Q: The target is an Activator of Hsp90 ATPase homologue 1/2-like C-terminal domain-containing protein from the Terrabacteria group: MKLDVAFEELLPRPIEAVWAELTDKSAISACLMATDDFKPTIGCRFRMKPLSPLSTEGWVDAEVLELEPPRRMVWSWSVDDRNPPSKVTFMLARNGEGTRLRLRHVGEFDPEVAGMFRDGWPGRIAALVEVITRAEGNA

The starting binder is a nanobody: QVQLQESGGGLVQAGGSLRLSCVASGRTSGLSAMVWFRQAPGKERKFVAAIGTKVTRYAESVKGRFTISRDNAKNTVHLQMNSLKPEDTAVYYCHSVDVREGEDYWGKGTQVTVSS

Computed backbone of the complex, before any changes:
Amino acid sequence: MKLDVAFEELLPRPIEAVWAELTDKSAISACLMATDDFKPTIGCRFRMKPLSPLSTEGWVDAEVLELEPPRRMVWSWSVDDRNPPSKVTFMLARNGEGTRLRLRHVGEFDPEVAGMFRDGWPGRIAALVEVITRAEGNA
Amino acid sequence: QVQLQESGGGLVQAGGSLRLSCVASGRTSGLSAMVWFRQAPGKERKFVAAIGTKVTRYAESVKGRFTISRDNAKNTVHLQMNSLKPEDTAVYYCHSVDVREGEDYWGKGTQVTVSS
Repeated sequence: MKLDVAFEELLPRPIEAVWAELTDKSAISACLMATDDFKPTIGCRFRMKPLSPLSTEGWVDAEVLELEPPRRMVWSWSVDDRNPPSKVTFMLARNGEGTRLRLRHVGEFDPEVAGMFRDGWPGRIAALVEVITRAEGNA
Repeated sequence: QVQLQESGGGLVQAGGSLRLSCVASGRTSGLSAMVWFRQAPGKERKFVAAIGTKVTRYAESVKGRFTISRDNAKNTVHLQMNSLKPEDTAVYYCHSVDVREGEDYWGKGTQVTVSS
């Protein structure tokens, strides 16, 4: 089954500030449940817990494929040997004084796996946005 | 060490309304967005709505009918469900992630049944 989910958020922070939060491993860990291994460098490999809160124990293996500060980061995303690697793309663009954040996850999965990602992303995106915008208010 | 508890479920006829609540207790200061999921019999849990400090999101199937809201003074999130359909029948769960610890928390669920 083809997965193609996309999210767009308008954030009231400059692109450089949003990029800094997006590439902070504590924000990634909190929002996407990534391990502490994440670094914003091409070729960095790291693991995440699955987005579905009901999935069995396991890991998503990820690698930073592309990095163009302050506007683009692409990860590979592997859930198991039966599903081919997919891509998660983060894109930032200036939007007046703020930033437009887009996230897109594209890949092919078994239907149940695709469903878990489709249902898992909305909550994780909301959490990520909250962390990004909260940092301005809590710093 | 967060506990989430849903309430407000019940039986309602199609076209009716229900208001669900999720109360968070314990060390809630690290919680990020609060999320409602639902699980119909024999199906996987599906996203319904999410609320953070500055963002709300809805599943396409509930947009215009459901409204999520937050009462920070009471650590409570509400889901106002209007124009209910039999397809909305499910156990509704609230969920959150502690953004500093990376821990998931789930409520025990509340049953919503919509009869035609």

Where do they meet?

A: Mainly on target helices spanning S29 to C31 and D119 to R134, plus strand residues F7 and E9 and loops around M33 and P53. Numbering is sequential along each chain, not an antibody scheme. All structures and outcomes here are computed, so experiments might disagree.

Q: Binder G52 grazes target E130, and binder D104 forms a salt bridge with target R124. Does the G52D, D104Y mutant gain or lose affinity?

A: It is predicted to lose a great deal, and the start remains the incumbent, the best design so far. No reliable pose emerges. Repulsion from target E130 or the broken bridge could be responsible.

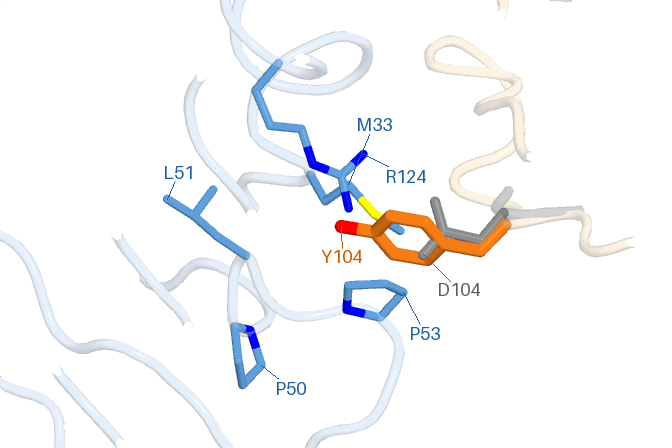
D104Y is overlaid on the earlier pose near target M33, P53 and R124, with the old side chain gray, the new one orange and target residues blue. Throughout, dashed lines are the polar contacts of just the one model drawn; the description keeps to bonds found in a majority of the models.

Q: Binder R57 touches target F7 and pairs with E9, while binder V99 rests against target A30 and V131. Does R57P with V99T raise binding?

A: No, predicted binding falls sharply, with no trustworthy pose. Proline may distort CDR2, and polar threonine may suit the greasy patch poorly.

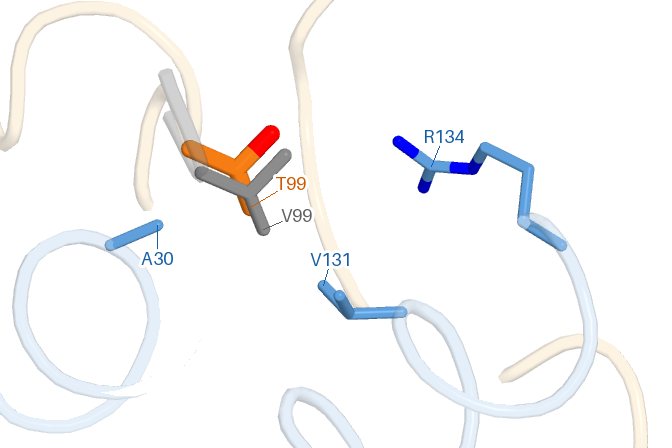
V99T is shown near target A30, V131 and R134.

Q: Binder A33 and V55 both touch target A126, and V55 also meets target V129. Is A33M with V55F worth it?

A: Probably not; binding is expected to drop steeply. The mutant cannot be placed confidently, perhaps because one or both larger side chains crowd the helix.

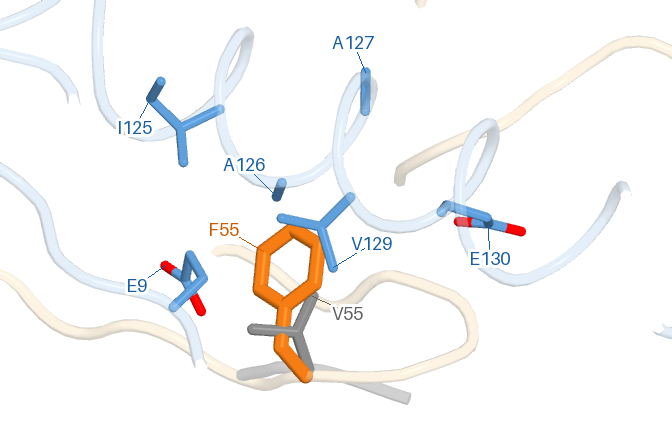
V55F is overlaid on the earlier pose near target E9, A126 and V129.

Q: Binder G102, in CDR3, only brushes target M33. How does G102R compare with the incumbent?

A: It probably outperforms it by a wide margin, and becomes the incumbent. The arginine forms a salt bridge with target D36, so the likely benefit is reaching a polar patch that glycine cannot.

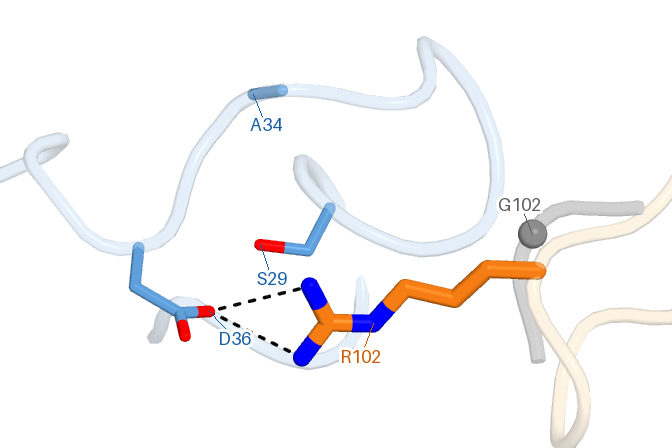
G102R is shown with target S29, A34 and D36.

Q: Binder R57 now lies against target F7 and P122 and pairs with E9. How does R57Y change binding?

A: It boosts predicted binding and is carried forward. Tyrosine hydrogen-bonds to target E9 and contacts F7, P122, I125 and A126. The broader packing plausibly outweighs losing the salt bridge and some framework contacts with target D119 and G123.

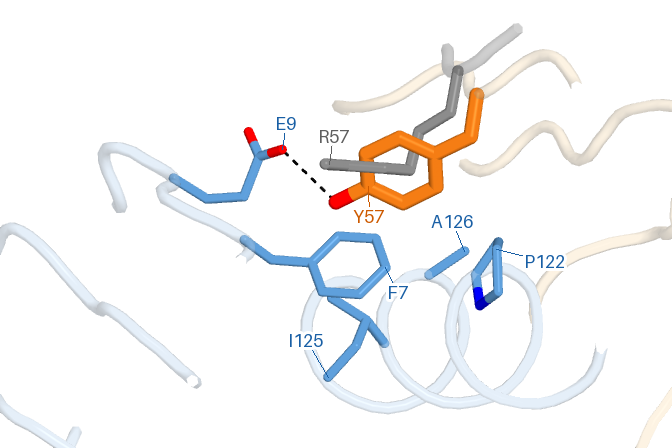
R57Y is shown with target F7, E9, P122, I125 and A126.

Q: Binder V97, in CDR3, lightly touches target A30, M33 and R124. Does V97F gain or lose affinity?

A: Neither; modelled affinity is conserved, and the incumbent stays. The ring settles against target A30, C31 and M33, but the binder loses a backbone hydrogen bond to target E130 and its bridge to D36, which may cancel the benefit.

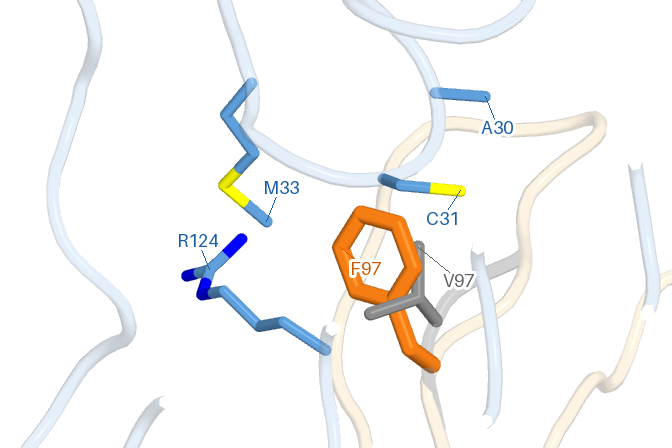
V97F is shown with target A30, C31, M33 and R124.

Q: Binder H95 has no steady partner, and V99 touches target A30 and V131. Does H95R with V99L raise binding?

A: No, it lowers predicted binding. Arginine reaches target P53 and leucine adds target C31, but contacts with target A127, E130 and R134 are lost. Repulsion between the arginine and nearby target R124 may contribute, as may leucine's bulk.

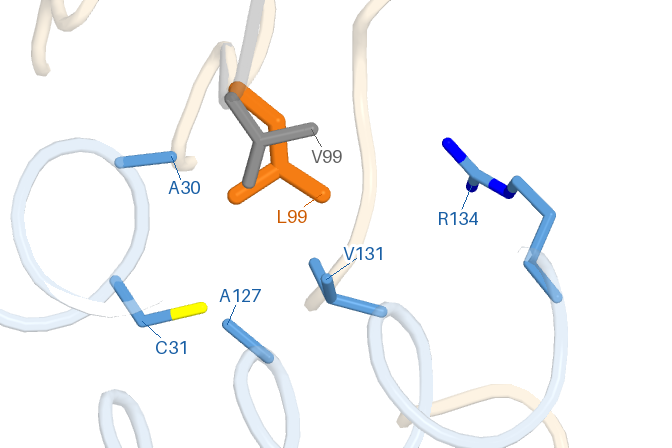
V99L is shown with target A30, C31 and V131.

Q: Binder T53, in CDR2, hydrogen-bonds to target E130 through both backbone and side chain. Is T53R worth it?

A: Not for binding; no real change is expected. Arginine merely leans on target E130. Binder A33 gains a backbone bond to that glutamate, perhaps compensating, while binder L31 loses its bond to target R134.

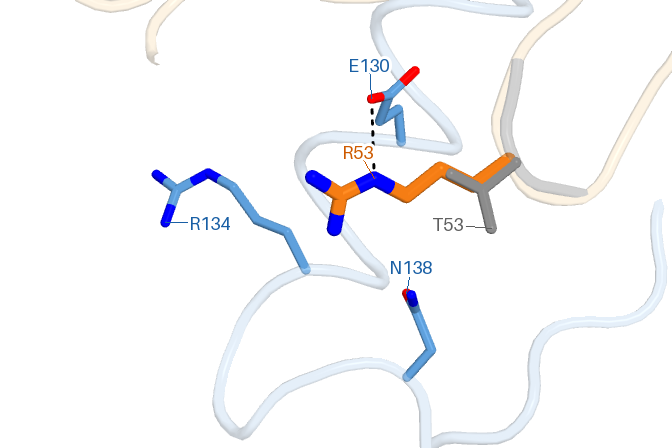
T53R is shown with target E130, R134 and N138.

Q: How does T53H, replacing that same hydrogen-bonding threonine, compare with the incumbent?

A: It probably matches it, so threonine stays. Histidine also rests on target E130, and binder A33 again supplies a backbone bond. The threonine hydroxyl seems dispensable.

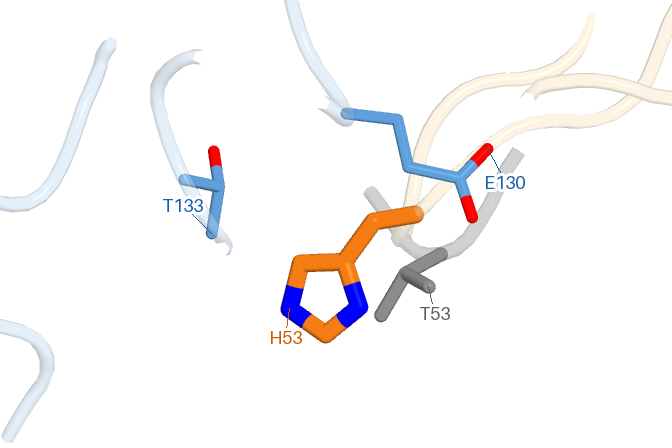
T53H is shown with target E130 and T133.

Q: Binder S32 touches target A127, and binder Y57 spans target F7, E9, P122, I125 and A126. How does S32T with Y57K change binding?

A: It leaves computed binding about as is, and neither is kept. Threonine adds contact with target E130. Lysine pairs with target E9 and still meets P122 and I125, while framework contacts with target D119 return, so a ring may not be essential.

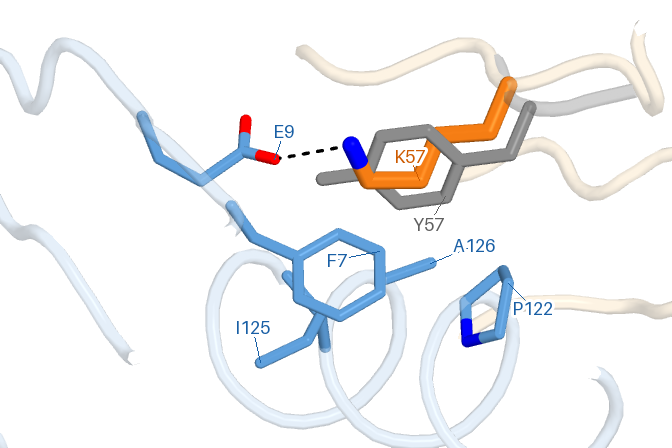
Y57K is shown with target F7, E9, P122 and I125.

Q: Binder A33 sits against target A126, while binder R102 touches target S29 and pairs with D36. Does A33N with R102N gain or lose affinity?

A: It is predicted to lose heavily. Binder N33 hydrogen-bonds to the backbone of target G123, binder N102 hardly reaches the target, and the pose shifts, breaking links to target R124 and R134. Crowding at 33 or lost reach at 102 could explain it.

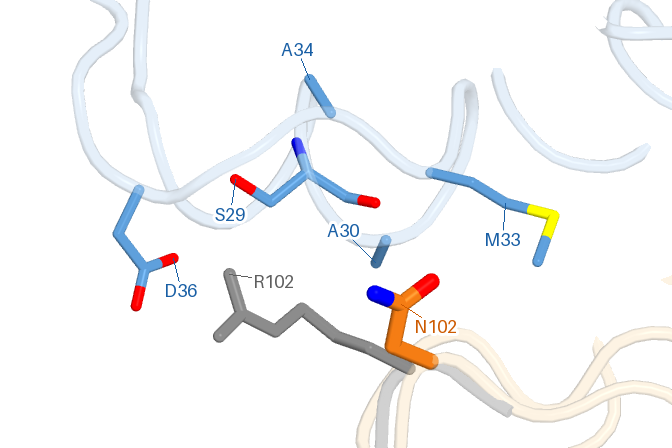
R102N is shown with target S29, M33 and D36.

Q: Binder E103, in CDR3, just skims target M33. Does E103A raise binding?

A: No, predicted binding is flat, and the incumbent stays. Alanine makes no lasting contact, suggesting that this side chain matters little.

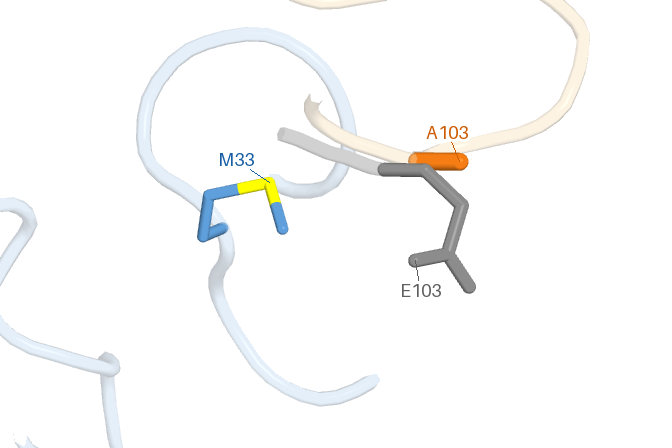
E103A is shown near target M33.

Q: Binder T53 bonds to target E130, and binder V97 grazes target A30, M33 and R124. Is T53G with V97I worth it?

A: Probably, yes. A gain is predicted, making this the incumbent. Glycine keeps the backbone bond to target E130, and isoleucine nestles against target M33 and L51. The framework gains contacts with target P53 and D119, though binder D104 loses its salt bridge. Better hydrophobic packing may help, but neither replacement can be credited alone.

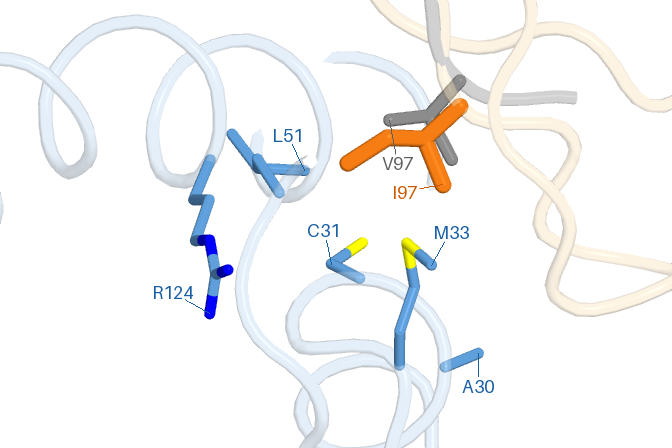
V97I is shown with target A30, M33 and L51.

Q: Binder A33, in CDR1, now lies against target A126 and A127. How does A33W compare with the incumbent?

A: It probably underperforms it badly, and no dependable pose is found. There is likely no room for tryptophan so close to the helix.

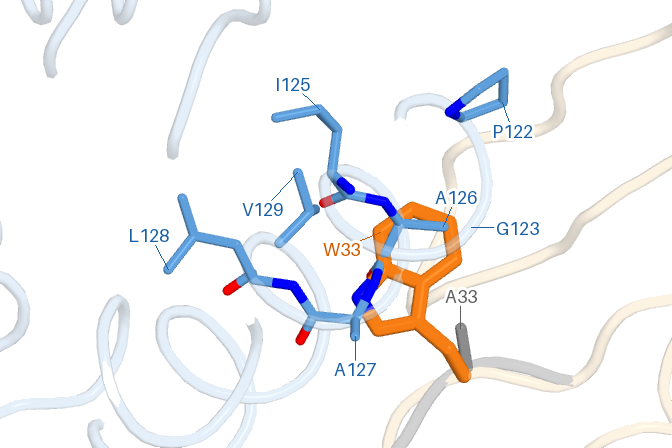
A33W is overlaid on the earlier pose near target G123, A126 and A127.

Q: Binder R102 now touches target A30 and hydrogen-bonds to target S29 and the A34 backbone. How does R102K change binding?

A: It leaves predicted binding much the same, so arginine stays. Lysine keeps those hydrogen bonds and pairs with target D36, suggesting that either long, positive side chain serves.

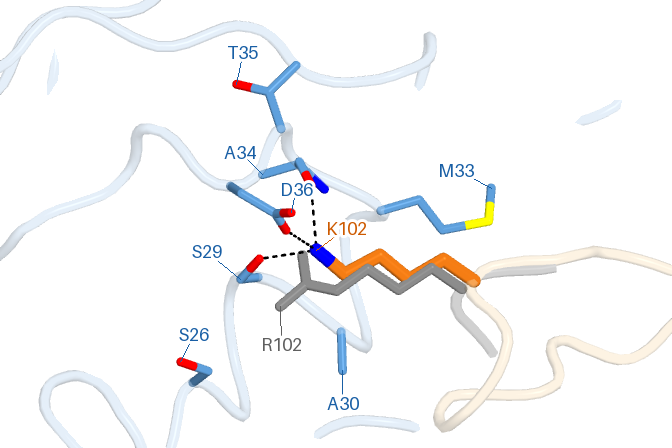
R102K is shown with target S29, A34 and D36.

Q: Binder S32 rests on target A127. Does S32T alone gain or lose affinity?

A: Neither; affinity is expected to hold, and serine stays. Threonine also touches target E130, apparently to little effect.

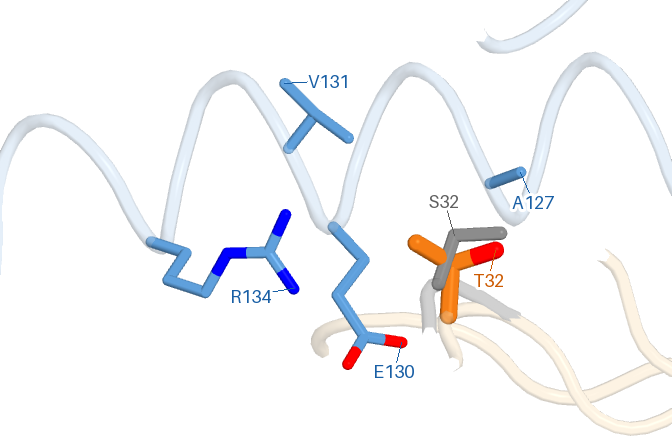
S32T is shown with target A127 and E130.

Q: Which design is best overall?

A: The one carrying T53G, R57Y, V97I and G102R, predicted to bind far better than the start, with a confidently modelled interface: QVQLQESGGGLVQAGGSLRLSCVASGRTSGLSAMVWFRQAPGKERKFVAAIGGKVTYYAESVKGRFTISRDNAKNTVHLQMNSLKPEDTAVYYCHSIDVREREDYWGKGTQVTVSS

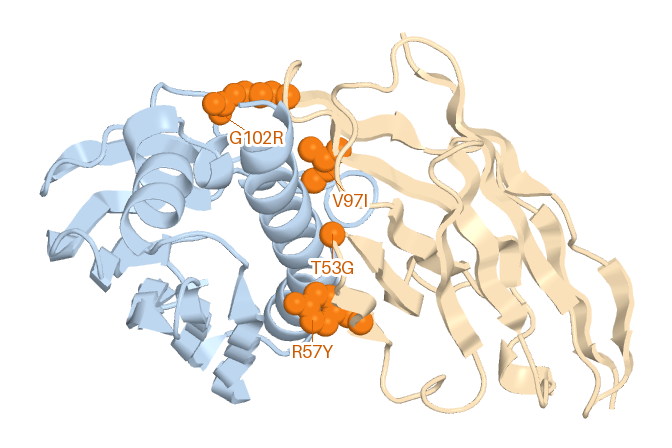
The final complex shows the target in pale blue and the binder in pale orange, with side chains that differ from the start as orange spheres.

Q: What does this target want from a binder?

A: The predictions favor arginine or lysine at binder 102, facing target S29, A34 and D36. At binder 57, they favor a side chain that bonds to target E9 while packing against P122 and I125: tyrosine, or possibly lysine. Isoleucine at binder 97, against target M33 and L51, does well together with glycine at the otherwise tolerant binder position 53.

They also favor keeping binder A33 small against the helix. Binder V55 and V99 supply compact hydrophobic contacts, while framework F47 and W106 cover target P122 and P53, respectively. Bulk at binder 33 is the clearest thing to avoid. Aspartate at binder 52, proline at 57, arginine at 95 and asparagine at 102 are also suspect, though each appears only alongside another replacement.